Target, a CxxH/CxxC protein from unclassified Planctomycetota: MSKHLYAIVDGEVHPFNCYKKYTEIDALVAYANTEEHAMELATMYEHGEIEPAAFRCNKCGGTHQVLQES

Starting nanobody, numbered sequentially along the chain: QVQLVESGGGSVQAGGSLRLSCAASGSTDSIKIMGWFRQAPGKEREGVAALFASSGKAYYADSVKGRFTVSLDNAKNTVYLQMNSLKPEDTALYYCAAINRYSYRIGSPGGYDYWGQGTQVTVSA

Co-folded model of the target and the binder:
Amino acid sequence: MSKHLYAIVDGEVHPFNCYKKYTEIDALVAYANTEEHAMELATMYEHGEIEPAAFRCNKCGGTHQVLQES
Amino acid sequence: QVQLVESGGGSVQAGGSLRLSCAASGSTDSIKIMGWFRQAPGKEREGVAALFASSGKAYYADSVKGRFTVSLDNAKNTVYLQMNSLKPEDTALYYCAAINRYSYRIGSPGGYDYWGQGTQVTVSA
């Protein structure tokens, strides 16, 4: 299954766009198969089950904190 | 639109068990998360348990961990709350709730789109 990036903002998940209004260069991001999978990753993070890894984006030059399964 | 109907509430003595059911109908394929909340007299509605419909992964309030189990029967579109080792402080009106959008605010009432009417659980000392 292909994976996609999702922005995690205000308790919701949205398509990720590092050039747009998800304004923090260090925005929390999920690398997931679906929106539902991204919601689960975000929930796991909030309950301390996983931690993000820092990822430097070659498109915006910023660093994103990325959640994914091992 | 989704309709949620709880059942299974009642009175039990401390140490007893009850199983609540929540039958979902309508546009149930869009449900992302099912949750159980409770409200005791004079208190705010609080999250008890939540379950991701796609994976079955469940989360619990600290006060019920190890005693309560949430589960889903996909064939019947029904979520259950098994409540064991019940205590008087578990006495409350229990609500089933559902999220059908991309919100993960599983512990907050404000994150849920649909609600049942509630079923009463009373635990006597």

All structures and binding effects described here were predicted, and none were measured.

## Mutant 1

The binder changes were K57→R in CDR2 and Y102→P in CDR3. K57 had a salt bridge to target E49, while Y102 lay against target V13, E35 and M39 and shared a backbone hydrogen bond with V13.

This binder was predicted to bind more avidly than the starting design and became the reference, the best design so far and the basis for further changes. R57 kept the salt bridge and also reached target M44. P102 retained the backbone bond and the E35 contact, and binder K32 gained a salt bridge to E35. Arginine's reach or proline's rigidity may have helped.

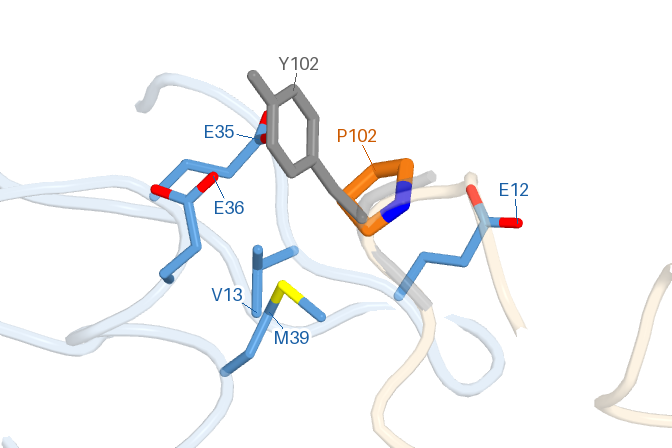
Y102→P near target V13, E35 and M39, with the old side chain gray, the new one orange and target residues blue. In every panel, a dashed line is a polar contact in that particular model; some don't hold up in repeat predictions, and the text doesn't count them.

## Mutant 2

S55→D, P102→N, Y104→F and R105→N were combined. Binder S55 hydrogen-bonded to target E40, P102 met V13 and E35, and R105 touched G11. Y104 nestled among target I8, G11, E12, V13, M39, A42 and E46.

Predicted recognition was far poorer than in the reference, with no reliable binding pose. An aspartate beside target E40 could have been repelled, though any of the changes might have contributed.

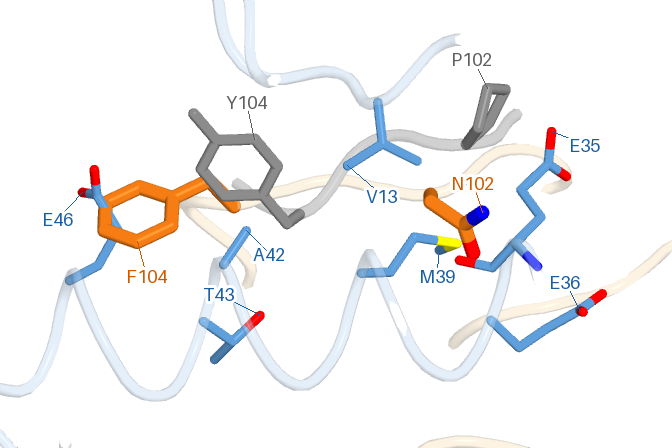
Y104→F and P102→N, overlaid on the reference pose, near target V13, E35, M39 and E46.

## Mutant 3

I33→L altered a CDR1 residue resting on target M39, and S54→D a CDR2 residue against target E36.

The pair was expected to make binding much weaker. The model could not place the binder with confidence. Negative charge facing the acidic helix was a plausible cause, but leucine's different branching could also have mattered.

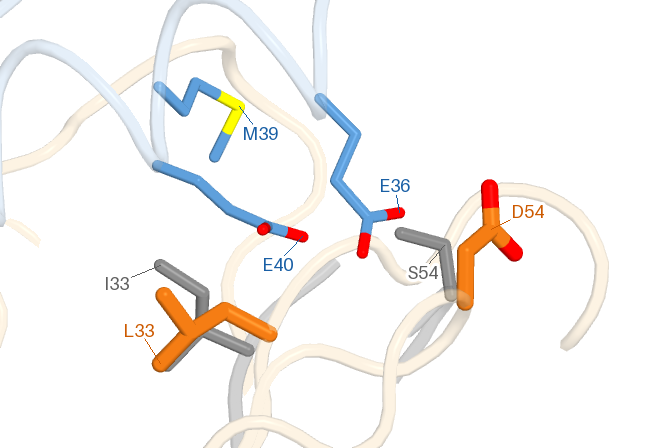
S54→D and I33→L beside target E36, M39 and E40.

## Mutant 4

This mutant carried F52→L, S54→T, R57→N and Y104→F. Binder F52 covered target M39, E40 and T43, S54 touched E36, and R57 met M44 and E49. Y104 sat between the target's I8–V13 segment and its helix.

The binder ended up with far worse predicted binding and no dependable pose. Asparagine could not form a salt bridge and leucine offered less surface, so several losses may have added up.

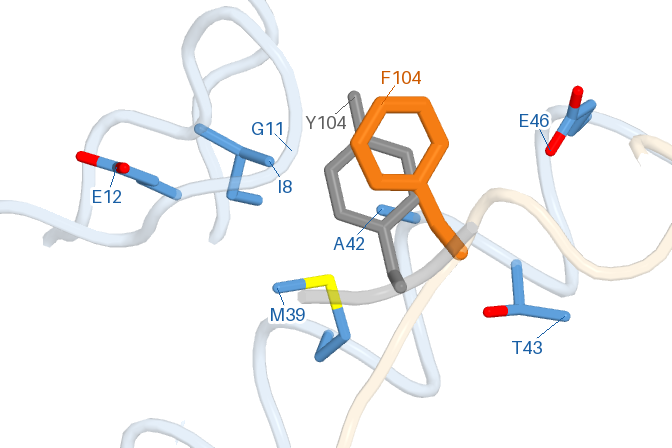
Y104→F among target I8, G11, M39, A42 and E46.

## Mutant 5

F52→L and S55→Y replaced the binder's ring over target M39, E40 and T43 and its hydrogen-bond partner for E40.

This binder was predicted to bind less avidly than the reference. L52 touched only E40, while Y55 lay along target E36, H37 and E40 without the hydrogen bond. Contacts shifted elsewhere too, with binder Y104 losing target V13 and M39 and R105 gaining a salt bridge to E46. The gains apparently did not offset the lost packing and hydrogen bond.

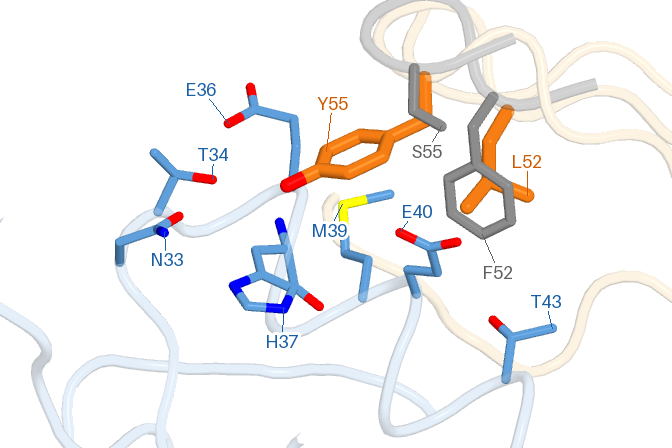
F52→L and S55→Y along target E36, H37, M39, E40 and T43.

## Mutant 6

S55→D changed the serine bonded to target E40, and Y104→Q the tyrosine wedged between the target's G11 loop and helix.

Computed recognition fell far below that of the reference, and no convincing pose emerged. Charge repulsion at E40 and the loss of a broad aromatic surface were both reasonable explanations.

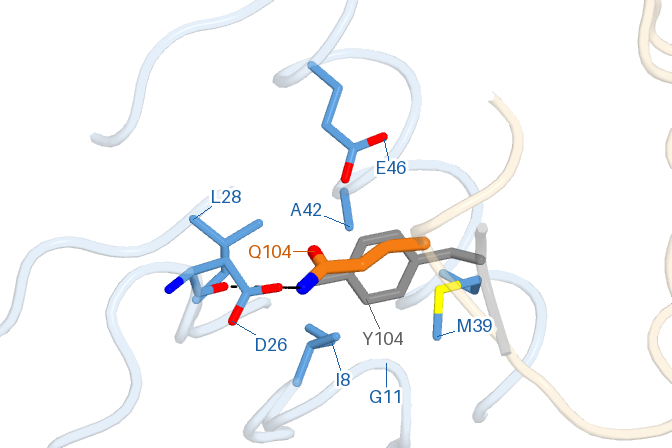
Y104→Q with target I8, G11, M39, A42 and E46.

## Mutant 7

The changes were D29→S, I33→V, S103→R and G107→N. Binder D29 and G107 had no stable target contacts, I33 rested on target M39, and S103 hydrogen-bonded to the backbone of target G11.

Together they were expected to make binding tighter, and this mutant became the reference. R103 lay against target E12, V33 only grazed M39, N107 brushed H47, and S29 stayed clear. Binder R105 gained a salt bridge to target E46, and Y104 a backbone hydrogen bond to T43. Removing an acid and adding a base probably suited this acidic surface, although no change was tested alone.

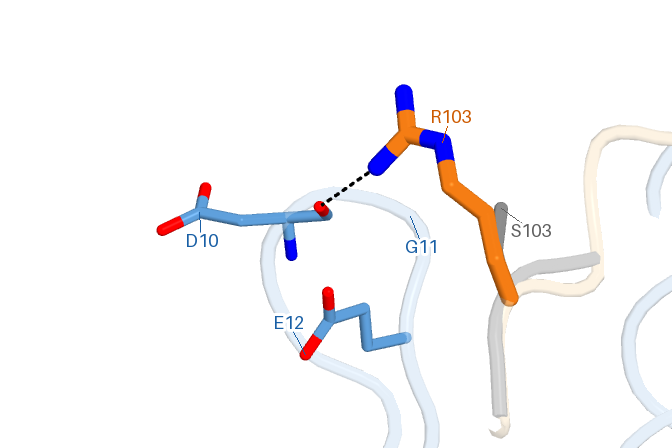
S103→R beside target D10, G11 and E12.

## Mutant 8

S54→D was paired with Y59→K. Binder S54 now hydrogen-bonded to target E36, while Y59 lay against target T43, H47 and E49 and hydrogen-bonded to E49.

Modelled binding ended up far worse, without a trustworthy pose. Lysine matched E49 in charge complementarity but lacked the ring's flat surface, and aspartate again put an acid next to E36. Either could have been costly.

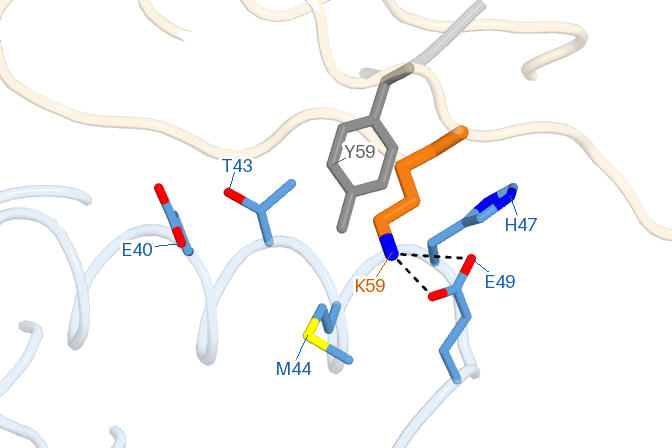
Y59→K near target T43, H47 and E49.

## Mutant 9

This mutant combined F52→Y, S54→A, S55→A and R105→S. Binder F52 spanned target E36, M39, E40 and T43, the serines hydrogen-bonded to E36 and E40, and R105 touched G11 and paired with E46.

It was predicted to bind far less avidly than the reference, and its placement was uncertain. Stripping polar partners from three target glutamates at once seemed the likeliest cause.

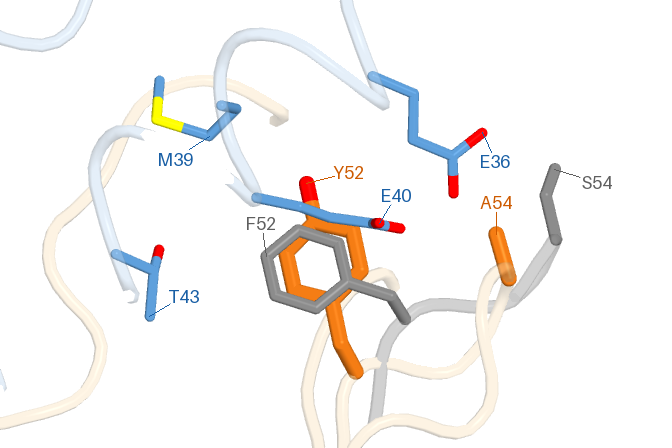
F52→Y and S54→A near target E36, M39, E40 and T43.

## Mutant 10

F52→Y added a hydroxyl to the binder ring lying on the target helix, and R57→P replaced the arginine touching target M44.

Predicted recognition was much poorer than in the reference, with no credible pose. Proline removed a positive charge near target E49 and may have distorted the CDR2 backbone.

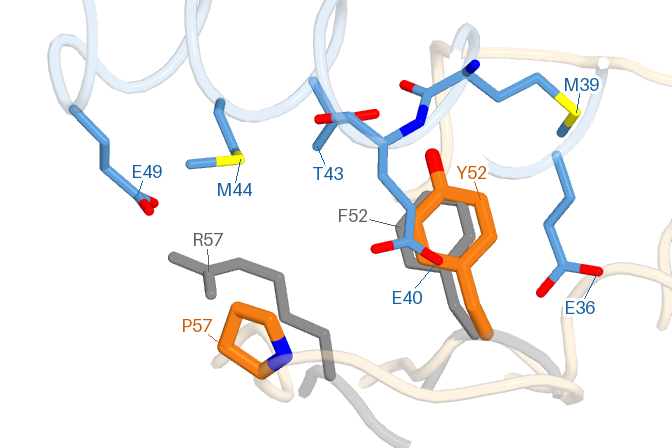
F52→Y and R57→P, overlaid on the reference pose, near target M39, T43, M44 and E49.

## Mutant 11

F52→Y and R57→P, at the same contacts with the target helix, were joined by A58→P and S108→L. Neither binder A58 nor S108 touched the target consistently.

The set was expected to weaken binding greatly, and the pose was again unresolved. The extra changes offered no rescue, and consecutive prolines may have strained CDR2.

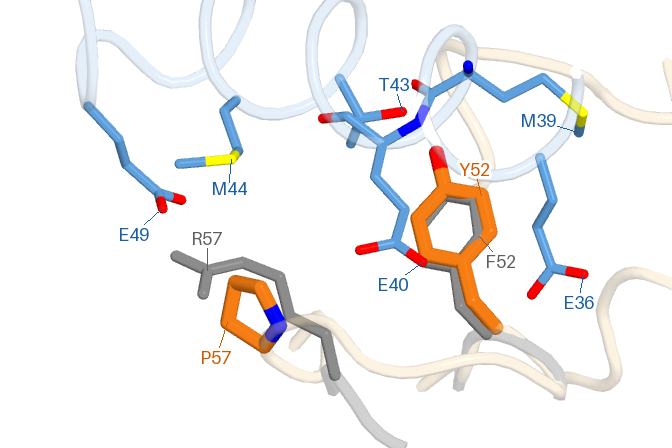
F52→Y and R57→P, superimposed on the reference pose, beside target E40, T43, M44 and E49.

## Mutant 12

S55→N changed the binder's partner for target E40. Y104→F removed the hydroxyl from the ring between the target's I8–E12 segment and M39, A42 and E46.

The binder ended up far worse in predicted binding and could not be reliably positioned. Both changes were conservative, and the earlier contacts did not explain so large a drop. One or both sites may have demanded a precise fit.

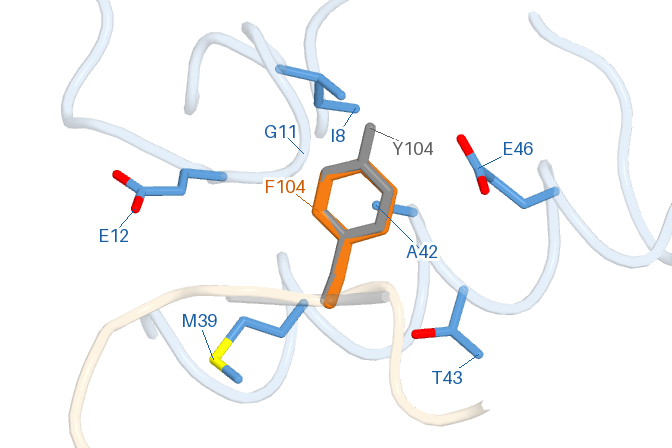
Y104→F surrounded by target I8, G11, E12, M39, A42 and E46.

## Mutant 13

The changes were A53→T in CDR2 and G111→S in CDR3. Binder A53 made a backbone hydrogen bond to target E36, and G111 had no lasting target contact.

This binder was predicted to bind more avidly than the reference and took its place. Neither new residue held a steady contact. Binder I106 gained packing against target H47, while P102 lost packing against V13. These contacts did not clearly explain the gain, which may have come from subtle loop rearrangements.

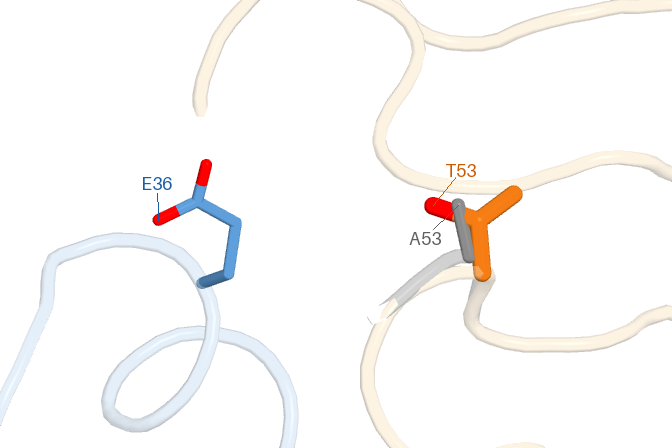
A53→T near target E36.

## Mutant 14

S55→G and R103→G removed two binder side chains. S55 hydrogen-bonded to target E40, and R103 by now formed a salt bridge with target E12.

Computed recognition was far poorer than in the reference. G55 still bonded to E40 through its backbone, but G103 only skimmed target G11, E12 and M39. The lost salt bridge and greater flexibility in both loops probably contributed.

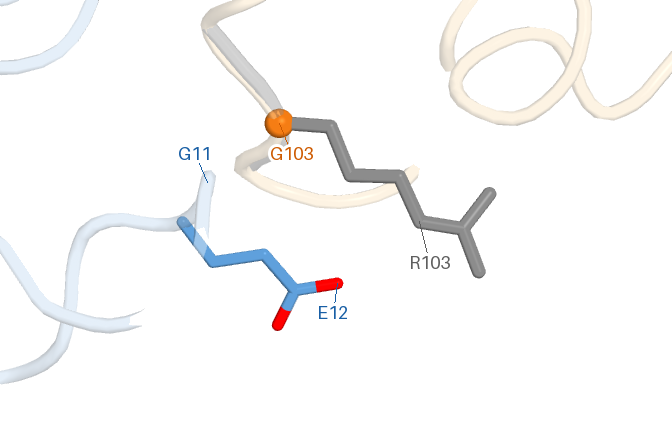
R103→G beside target G11 and E12.

## Mutant 15

Y59→P and Y104→L replaced two binder tyrosines, the first against target T43, H47 and E49 and the second between the target's G11 loop and helix.

They were expected to make binding much weaker, and no well-defined pose was found. Neither replacement could supply tyrosine's flat ring or hydroxyl, which likely cost packing at both sites.

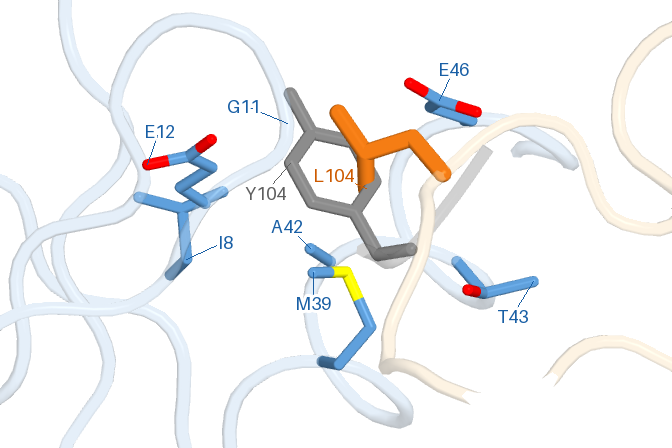
Y104→L among target I8, G11, M39, A42 and E46.

## Mutant 16

K32→H was combined with Y104→R. Binder K32 paired with target E35 and touched E36 and M39, while Y104's neighbours included target I8, M39 and A42.

Predicted binding ended up far worse, with the pose in doubt. Histidine, usually neutral, would poorly replace the lysine's charge. Arginine may have been ill suited to a partly nonpolar site despite the nearby acids.

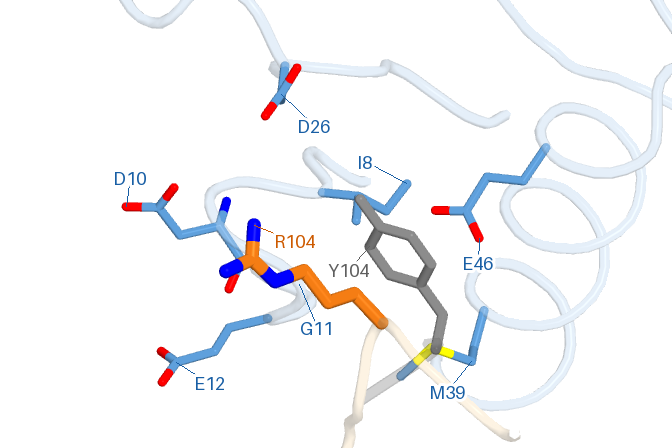
Y104→R near target I8, E12, M39 and E46.

## Mutant 17

This mutant carried F52→S, P102→R, Y104→M and R105→Q. Binder F52, P102 and Y104 all met target M39, P102 also bonded to the V13 backbone, and R105 paired with E46.

It was predicted to bind far less avidly than the reference and had no secure pose. Losing the rings around M39 together with a salt bridge probably dismantled much of the interface.

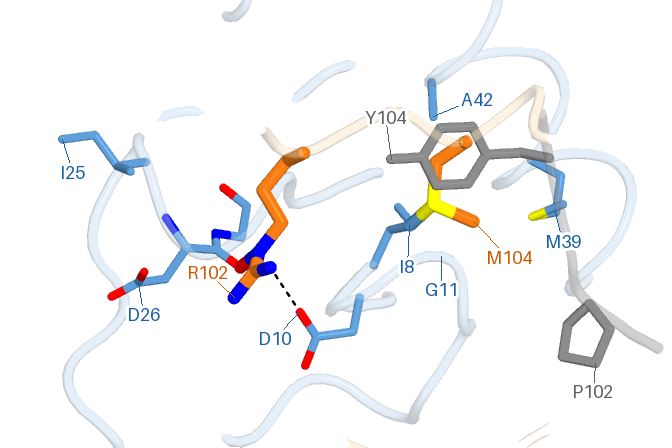
Y104→M and P102→R near target I8, G11, M39 and A42.

## Mutant 18

F52→Y was paired with R57→K. Binder F52 covered target M39, E40 and T43, while R57 touched E40 and M44 and formed a salt bridge with E49.

Predicted recognition about equalled that of the reference, which was retained. Y52 kept the packing and added hydrogen bonds to target T43 and the M39 backbone. K57 kept the salt bridge but lost M44. Preserving the ring and the charge apparently sufficed, suggesting that F52→Y was not the main problem in mutants 9 to 11.

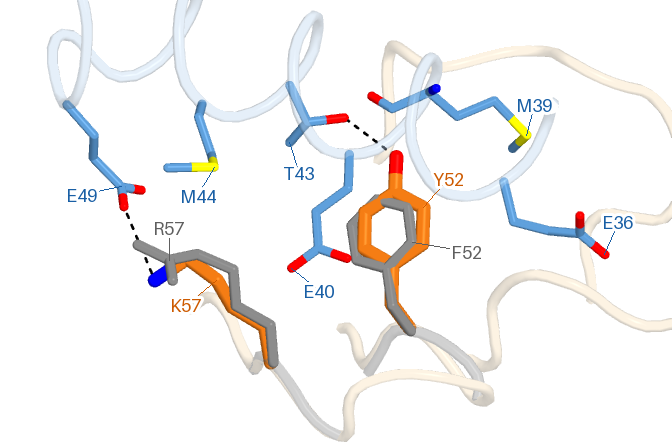
F52→Y and R57→K along target M39, E40, T43, M44 and E49.

## Mutant 19

The changes were R57→E, P102→I, Y104→F and R105→N. Binder R57 and R105 formed salt bridges with target E49 and E46, P102 met V13, E35 and M39, and Y104 lay between the G11 loop and the helix.

The combination was expected to make binding far weaker, and the binder could not be confidently docked. Neither salt bridge could survive, and E57 would likely repel target E49.

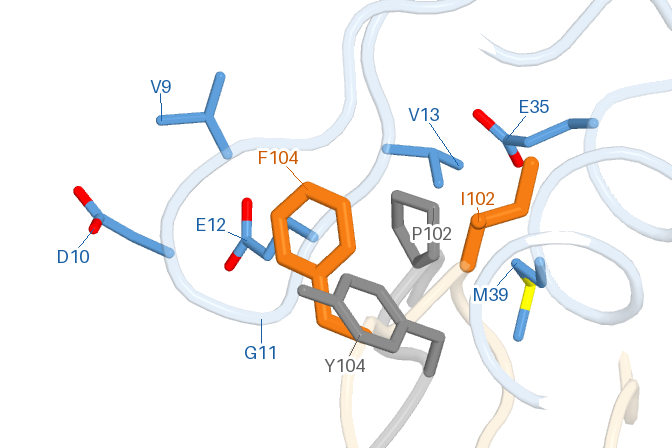
Y104→F and P102→I, overlaid on the reference pose, near target G11, V13, E35 and M39.

## What the predictions favored

The best design was mutant 13: QVQLVESGGGSVQAGGSLRLSCAASGSTSSIKVMGWFRQAPGKEREGVAALFTSSGRAYYADSVKGRFTVSLDNAKNTVYLQMNSLKPEDTALYYCAAINRPRYRINSPGSYDYWGQGTQVTVSA

It carried D29→S, I33→V, A53→T, K57→R, Y102→P, S103→R, G107→N and G111→S. Its predicted binding was far better than that of the starting nanobody, with moderate confidence in the modelled interface.

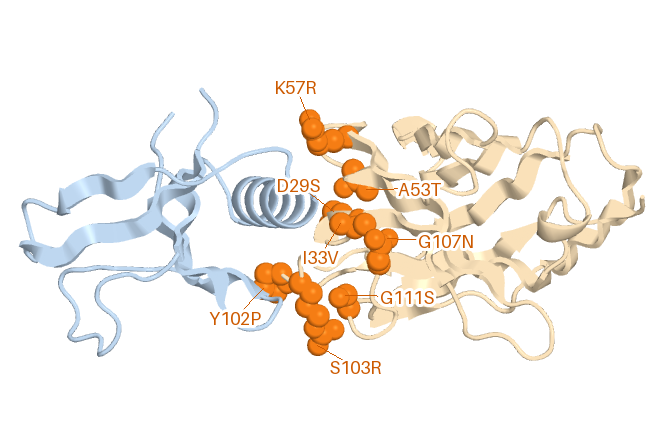
The final complex, with the target pale blue, the binder pale orange and side chains that differ from the start as orange spheres.

The predictions favored positive charges facing the target's glutamates: binder K32 with target E35, arginine or lysine at 57 with E49, R103 with E12, and R105 with E46. They also favored aromatic packing along the target helix, with phenylalanine or tyrosine at binder 52 over M39 and T43, Y59 by H47 and E49, and Y104 between the helix and the I8–E12 segment. Backbone hydrogen bonds from binder P102 and Y104 held target V13 and G11, while I106 covered T43 and H47. Small, neutral serines suited binder 54 and 55, beside target E36 and E40.

The predictions disfavored mutants with acids at binder 54, 55 or 57, prolines at 57 to 59, a non-aromatic residue at 52, or any tested replacement of Y104, even phenylalanine. Because changes always came in groups, these preferences were inferred from recurring patterns and were not established for any single residue.